Q: The target is a leucine-rich repeat protein from Photobacterium.

Target sequence: MPIISFPQCVHSIAKWAMAAALSLPMFVQANSFVDDVKLLNYKDTYGNVKIPSQITMDLPDPLIVKGHLNLEKSQIRRLPSIIKVGGNLNLAYSQVMQLPRNLTVKGYINLAHSQVKFLNGGMRVMGDLSLMGTRIKQLPPFLYVGGNLYLNNTLITELPQYLTVQGDIYLGGIKIKKVGENVNVGGVIYQ

Starting minibinder: MSADDRFYNALFKIRLLLRDNTASPEAVLRIFRENGGDGDDVPDFRVDGRTVTVDWNGVYYVLR

Predicted structure:
Amino acid sequence: MPIISFPQCVHSIAKWAMAAALSLPMFVQANSFVDDVKLLNYKDTYGNVKIPSQITMDLPDPLIVKGHLNLEKSQIRRLPSIIKVGGNLNLAYSQVMQLPRNLTVKGYINLAHSQVKFLNGGMRVMGDLSLMGTRIKQLPPFLYVGGNLYLNNTLITELPQYLTVQGDIYLGGIKIKKVGENVNVGGVIYQ
Amino acid sequence: MSADDRFYNALFKIRLLLRDNTASPEAVLRIFRENGGDGDDVPDFRVDGRTVTVDWNGVYYVLR
């Protein structure tokens, strides 16, 4: 095996290091940059983002939306690891299966008829939270809802310990068999 | 989707009108018609300032 000692070793290594470095940082930068640029196509002048349901794209990570984020009926399954929404988050009828742990939403969260089966522990929603029509079986302990909570057409049978709902809870006929410790509901629980 | 599910979806949307202070009898009626099936009755409702009351299946809902 001729030990070329790689006389173009510096050149070849530089090419591979350049390609690897360009691949890695360009891939990471191009992913984030391309995703940010694609997102501009769906942003209005008020900072609201609405992505049409037929669009499948990678979302920027972090995803920061000044206004409302509307992913209603979205086919997007994988959310970024960090999401900050200055307004409302609409994921109704989407294919989303879980929310990231690093989630900040100043308004409502609508998960109606999405594919979620659980919520992260200690989740805080400043506005209304709709879980209507999901197959969720349990709410996490320490869930905070600043508005109304919609549980109709879910598989929930218990209210978790330290649940706080500042507004109403709409059960829509689901049967609650157990209420955890220190549940606080500011409004009415509608059966 | 059942009529009950359509009703609760409408309540969610009416709540948004109340938060935005844009609830009017016409807007509430539109939400019920848009979210209801053609065979759904529009619930009896009343818009009073920043409160919407709705009578549905014998249950009196108060939205603020």
């Amino acid at each position: 095996m001729p030990i070329i000692s790689f006389p173009q070793c510096v050149h070849s290594i530089a090419k591979w290091a350049m390609a690897a470095a360009l691949s890695l940082p360009m891939f990471v930068q191009a992913n984030s940059f391309v995703d940010d640029v694609k997102l501009l196509n769906y942003k209005d002048t008020y900072g609201n983002v609405k992505i049409p349901s037929q669009i499948t794209m990678d979302l920027p990570d972090p995803l920061i939306v000044k206004g409302h984020l509307n992913l209603e009926k979205s086919q997007i399954r994988r959310l970024p690891s960090i999401i900050k929404v200055g307004g409302n988050l609409n994921l109704a009828y989407s294919q989303v299966m879980q929310l990231p742990r690093n989630l900040t939403v100043k308004g409502y969260i609508n998960l109606a008829h999405s594919q979620v089966k659980f919520l992260n522990g200690g989740m805080r929603v400043m506005g209304d939270l709709s879980l209507m029509g999901t197959r969720i079986k349990q709410l996490p302990p320490f869930l905070y809802v600043g508005g109304n909570l919609y549980l109709n057409n879910t598989l929930i049978t218990e209210l978790p310990q330290y649940l706080t709902v500042q507004g109403d809870i709409y059960l829509g006929g689901i049967k609650i068999k157990k209420v955890g410790e220190n549940v606080n509901v500011g409004g009415v629980i509608y059966q | 989707m059942s009529a009950d599910d359509r009703f609760y979806n409408a309540l969610f949307k009416i709540r948004l009108l109340l938060r935005d202070n844009t609830a009017s009898p016409e807007a509430v009626l539109r939400i019920f018609r848009e979210n209801g099936g053609d065979g759904d009755d529009v619930p009896d409702f009343r818009v009073d300032g920043r409160t919407v009351t709705v009578d549905w299946n014998g249950v009196y809902y108060v939205l603020r």

A: Every structure and effect on binding here is a computed prediction, plausible but unmeasured.

Q: How does the binder fare with p.Asn9Asp?

A: It underperforms the starting design in silico by a wide margin. Asn9, on the binder's first helix, only grazes target Met132, and with aspartate there is no reliable predicted placement for the binder. A charge on so short a side chain may be poorly accommodated beside methionine. The starting design remains the baseline.

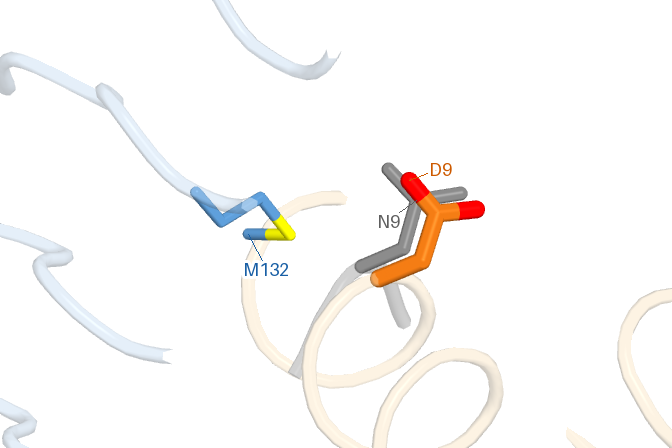
Binder p.Asn9Asp near target Met132, with the old side chain gray, the new one orange and the target blue. The close-ups each come from a single predicted structure, whose polar contacts are dashed; only those that persist from model to model count as bonds in the text.

Q: What about p.Tyr61Leu, on the third strand?

A: This falls far below the baseline in silico. Binder Tyr61 rests against target Tyr170 and Tyr190, whereas the leucine variant has no dependable pose. Leucine is hydrophobic too, but probably cannot stand in for a broad, flat ring against those tyrosines.

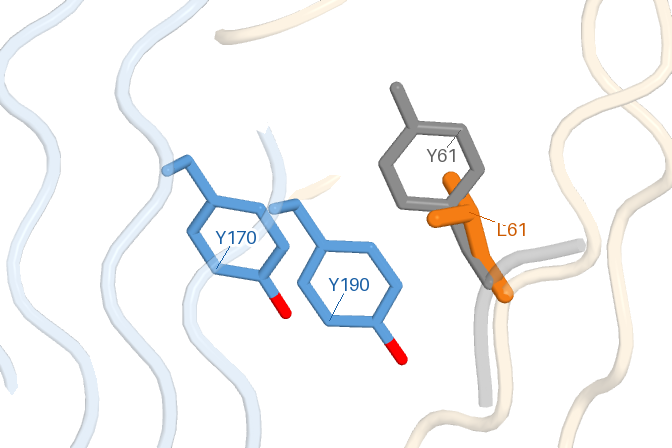
Binder p.Tyr61Leu laid onto the baseline pose, with target Tyr170 and Tyr190.

Q: What does p.Arg19Ser do in the first helix?

A: It underperforms badly in silico, leaving the binder's placement uncertain. Binder Arg19 has no consistent contact with the target, so the contacts do not explain the loss.

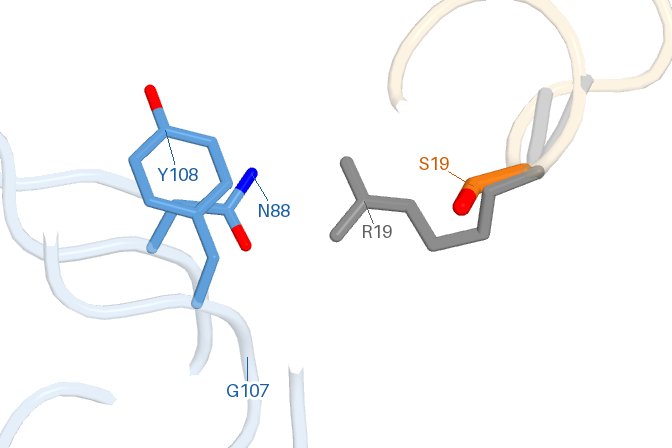
Binder p.Arg19Ser superimposed on the baseline pose, with target Asn88, Gly107 and Tyr108.

Q: And p.Asp5Ser, earlier in that helix?

A: The baseline far outperforms it in silico. Binder Asp5 hydrogen-bonds to Asn152 and Asn153 in a target loop and sits against the latter. With serine, no convincing complex emerges. Asparagine amides are good donors to a carboxylate, and a shorter, neutral serine is probably a poor substitute.

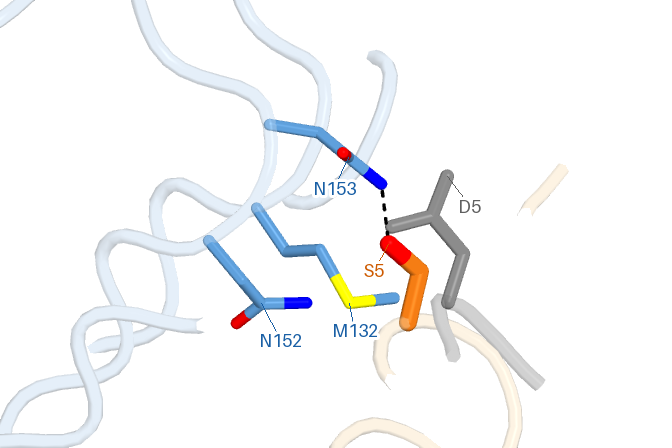
Binder p.Asp5Ser with target Met132, Asn152 and Asn153.

Q: How does the round with p.Val62Ile turn out?

A: The variant underperforms heavily in silico. Binder Val62, on the third strand, hydrogen-bonds through its backbone to target Tyr190, while the isoleucine variant cannot be placed with confidence. Isoleucine offers the same backbone groups, so that contact alone does not account for the result.

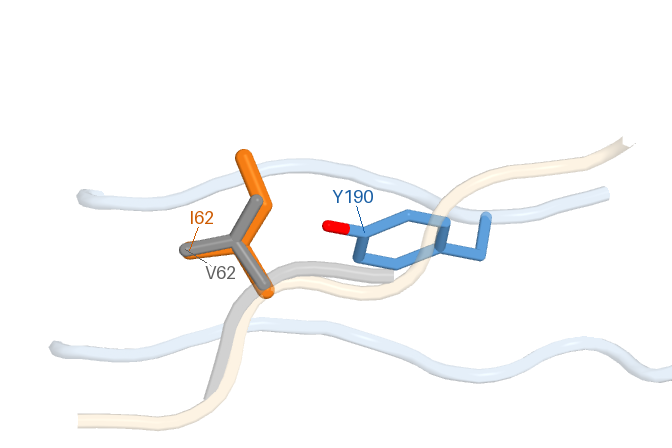
Binder p.Val62Ile laid onto the baseline pose beside target Tyr190.

Q: What happens with p.Phe12Lys?

A: In silico, it does far worse than the baseline. Binder Phe12 extends from the first helix onto target Tyr108, Asn110, Ser130 and Tyr150, and with lysine the predicted arrangement becomes unreliable. This uncharged patch seems to suit a ring better than a flexible chain whose charged tip is costly to bury.

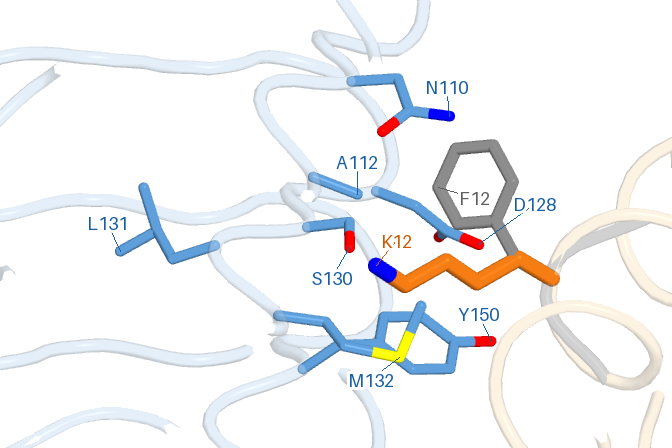
Binder p.Phe12Lys overlaid on the baseline pose, with target residues including Asn110, Asp128, Ser130 and Tyr150.

Q: And p.Phe12Arg at the same position?

A: It also underperforms greatly in silico. No trustworthy pose takes the place of phenylalanine's fit against the target tyrosines. Arginine has a flat end that can stack on rings, so its result alongside lysine's suggests that this site prefers a nonpolar surface to a positive charge.

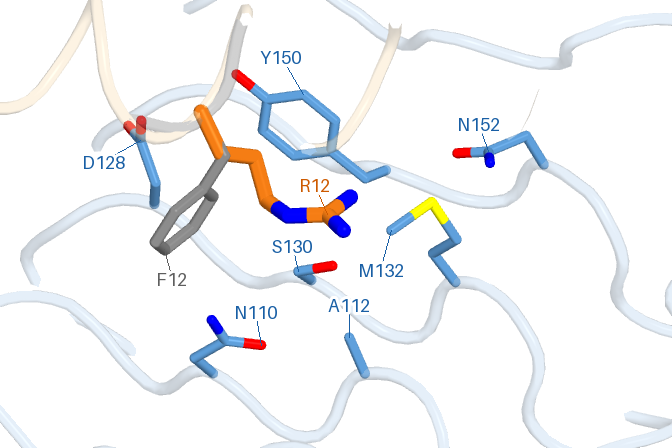
Binder p.Phe12Arg overlaid on the baseline pose, with target residues including Asn110, Asp128, Tyr150 and Asn152.

Q: Where does p.Leu11Met land?

A: Far behind the baseline in silico. Leu11, on the binder's first helix, leans on target Tyr170, but the methionine variant has no well-defined position on the target. Both side chains are hydrophobic, so leucine's compact, branched shape may be what matters.

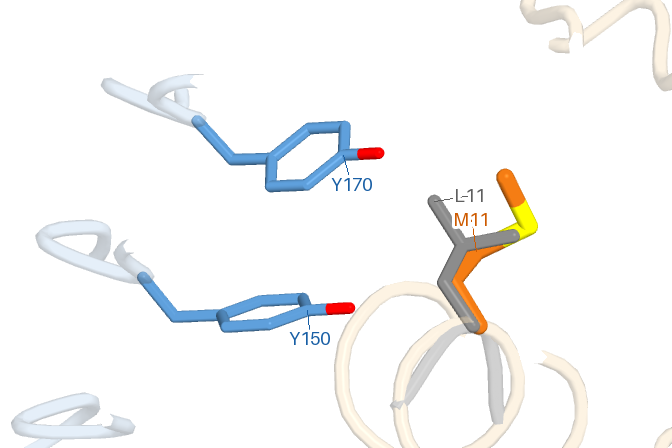
Binder p.Leu11Met laid onto the baseline pose, with target Tyr150 and Tyr170.

Q: What is the prediction for p.Tyr8Lys?

A: It underperforms sharply in silico. Binder Tyr8, a helical turn from Phe12, lies against target Asn152, Tyr170 and Gly172. Lysine leaves the docking in doubt. A target glycine makes room for a ring to lie close to the backbone, and a slender, charged lysine probably covers that surface poorly.

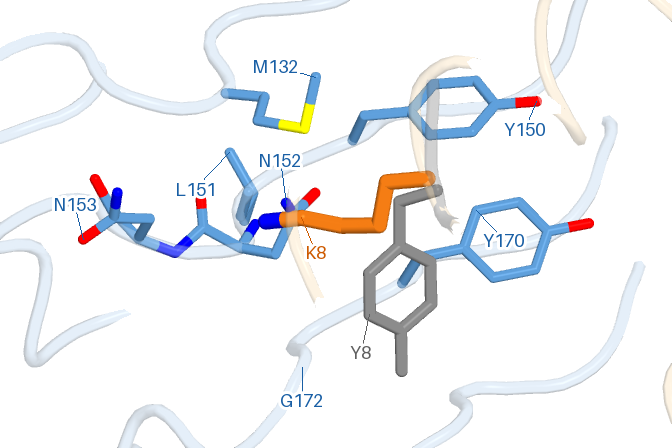
Binder p.Tyr8Lys superimposed on the baseline pose, with target residues including Met132, Asn152, Tyr170 and Gly172.

Q: How does p.Asp5His compare?

A: The baseline outperforms it in silico by a long way. Where binder Asp5 bonds to target Asn152 and Asn153, histidine yields no credible pose. Serine and histidine can both form hydrogen bonds, so this position appears to need aspartate's particular size or charge.

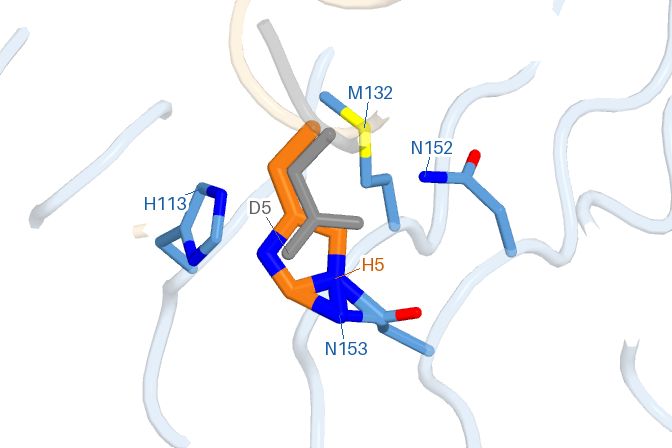
Binder p.Asp5His with target His113, Met132, Asn152 and Asn153.

Q: What about p.Met1Asn, at the binder's amino terminus?

A: This replacement underperforms severely in silico, so the baseline is still the starting design. Binder Met1, in a loop, rests on target His113, while the asparagine variant has no secure placement. Losing that packing may contribute, though it is a thin explanation for so large a drop.

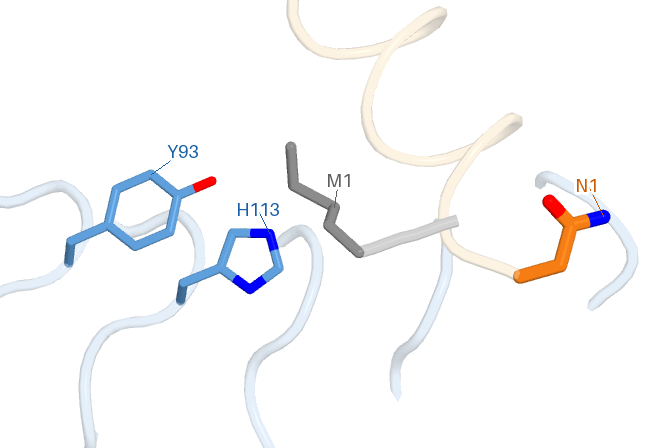
Binder p.Met1Asn laid onto the baseline pose, with target Tyr93 and His113.

Q: What does p.Tyr60Arg do on the third strand?

A: It outperforms the baseline in silico and is carried forward. Tyrosine and arginine at binder position 60 both merely brush target Tyr190. Elsewhere, binder Met1 gains contact with target Tyr93, but nothing at the replaced position clearly explains the improvement.

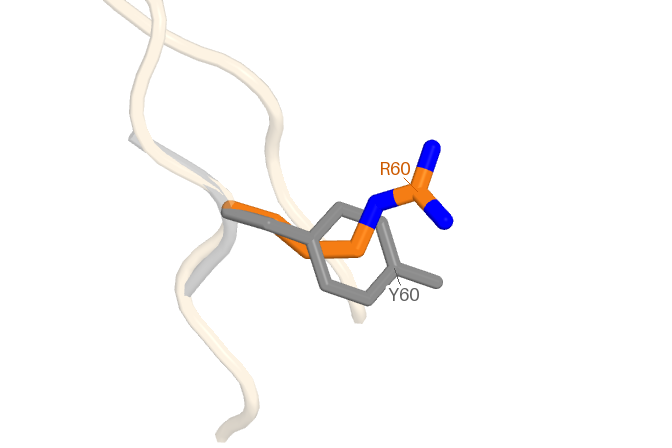
Binder p.Tyr60Arg, with no target residue close enough to be drawn.

Q: On that baseline, how does p.Asn9Glu fare?

A: The variant outperforms it in silico, so the baseline now carries p.Asn9Glu + p.Tyr60Arg. Binder Asn9 only skims target Met132, whereas Glu9 hydrogen-bonds to target Tyr93 and His113 and lies against Tyr93 and Met132. Binder Met1 gives up its contact with Tyr93.

Aspartate has the same charge and does poorly here, although in a design that still has Tyr60. The likely difference is reach: glutamate's extra methylene can lie along the methionine while carrying the carboxylate out to hydrogen-bond donors.

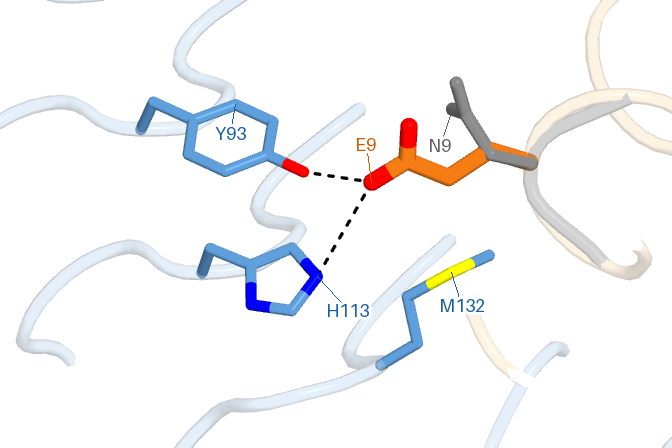
Binder p.Asn9Glu with target Tyr93, His113 and Met132.

Q: What comes of p.Arg60Ala?

A: It is roughly level with the baseline in silico, and Arg60 stays. Alanine, like arginine, makes only glancing contact with target Tyr190. This suggests that arginine's length and charge are dispensable here, and that the earlier gain may owe more to removing the binder's tyrosine.

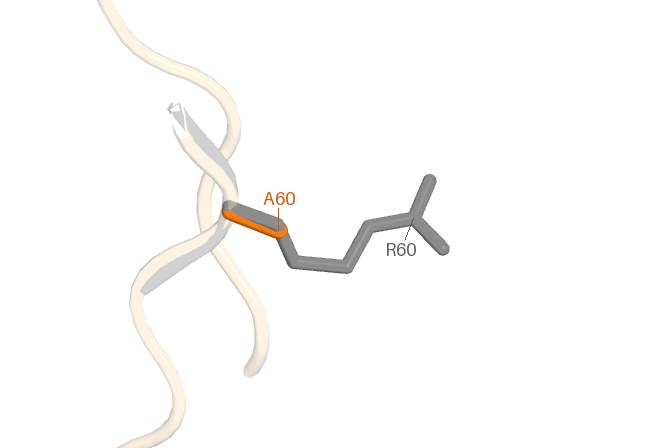
Binder p.Arg60Ala, with no target residue near enough to be shown.

Q: And the round with p.Glu9Phe?

A: The variant underperforms by a large margin in silico, so Glu9 is kept. Binder Phe9 sits against target Tyr93, Ala112 and Met132, but the hydrogen bonds to Tyr93 and His113 are gone. Binder Met1 regains contact with target Tyr93, and binder Phe12 now meets target Asp128. The added packing apparently cannot make up for the lost polar tip, so position 9 seems to need hydrogen bonding as well as reach.

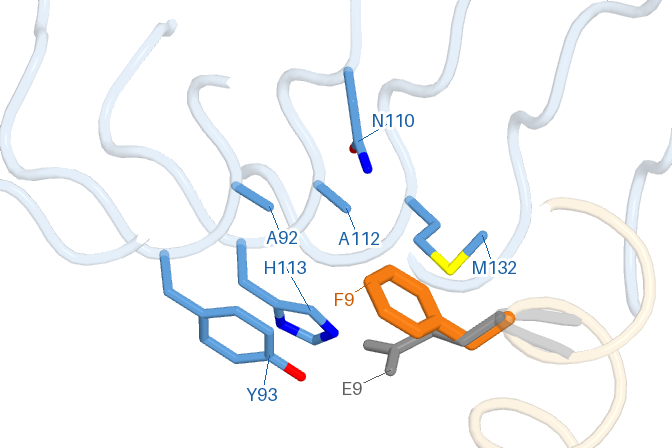
Binder p.Glu9Phe with target residues including Tyr93, Ala112, His113 and Met132.

Q: What happens with p.Leu16Gln, in the first helix?

A: In silico it outperforms the baseline, and the replacement is kept. Binder Leu16 rests against target Tyr108. Gln16 preserves that contact and adds a hydrogen bond to target Asp128, which also forms a salt bridge with binder Arg15. Glutamine plausibly suits this mixed surface because its methylenes can meet the ring while its amide donates to the carboxylate, which leucine cannot do.

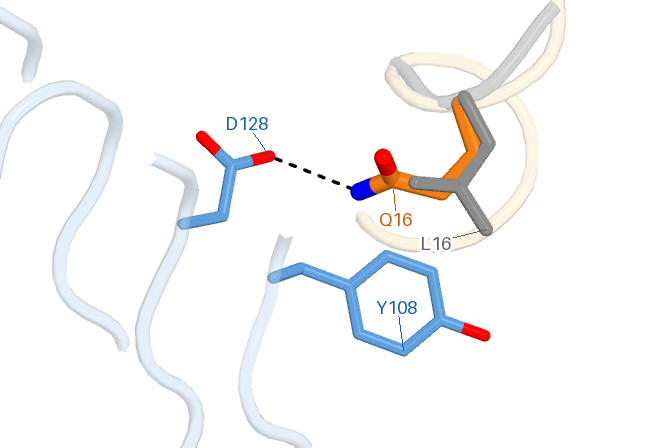
Binder p.Leu16Gln with target Tyr108 and Asp128.

Q: Which design ranks highest overall?

A: The one carrying p.Asn9Glu + p.Leu16Gln + p.Tyr60Arg. It far outperforms the starting design in silico, and its interface is predicted with confidence.

Its sequence: MSADDRFYEALFKIRQLLRDNTASPEAVLRIFRENGGDGDDVPDFRVDGRTVTVDWNGVRYVLR

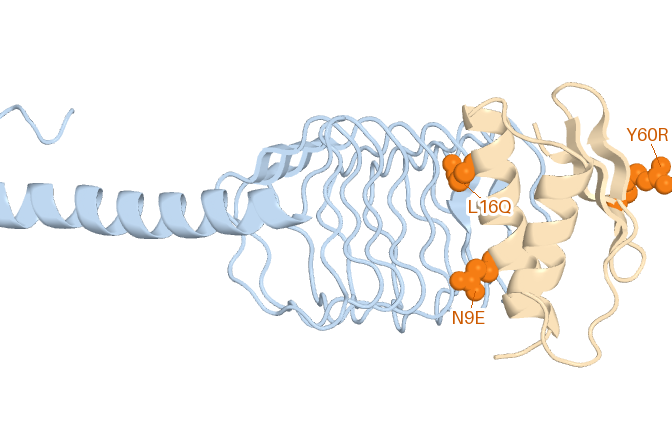
The whole final complex, with the target pale blue, the binder pale orange and the side chains from p.Asn9Glu + p.Leu16Gln + p.Tyr60Arg as orange spheres.

Q: What does this target want from a binder?

A: The predictions favor a helix with an aromatic and hydrophobic center. In the final model, binder Tyr8 covers target Met132, Asn152, Tyr170 and Gly172, binder Leu11 meets target Tyr170, and binder Phe12 lies on target Tyr108, Asn110, Ser130 and Tyr150. The binder's third strand extends this surface: Val59 and Tyr61 rest on target Tyr190, Tyr61 also reaches target Tyr170, and the backbone of Val62 hydrogen-bonds to Tyr190.

Around that center, they favor polar side chains whose length matches the distance to a partner. Binder Asp5 pairs with target Asn152 and Asn153, and binder Arg15 and Gln16 both engage target Asp128. Binder Glu9 lies along target Met132 and bonds to Tyr93, though its bond to His113 does not persist in the final model.

Q: And what should a binder avoid?

A: The predictions disfavor lysine at binder position 8, lysine or arginine at 12, serine or histidine at 5, and aspartate or phenylalanine at 9. Even the mild-looking p.Leu11Met, p.Tyr61Leu and p.Val62Ile carry large predicted costs, as do p.Met1Asn and p.Arg19Ser, although all of these are assessed only in the starting design. Position 60 does better with arginine than with tyrosine, and about as well with alanine as with arginine. Overall, the predictions favor keeping the central rings and surrounding them with side chains that can both pack and form hydrogen bonds.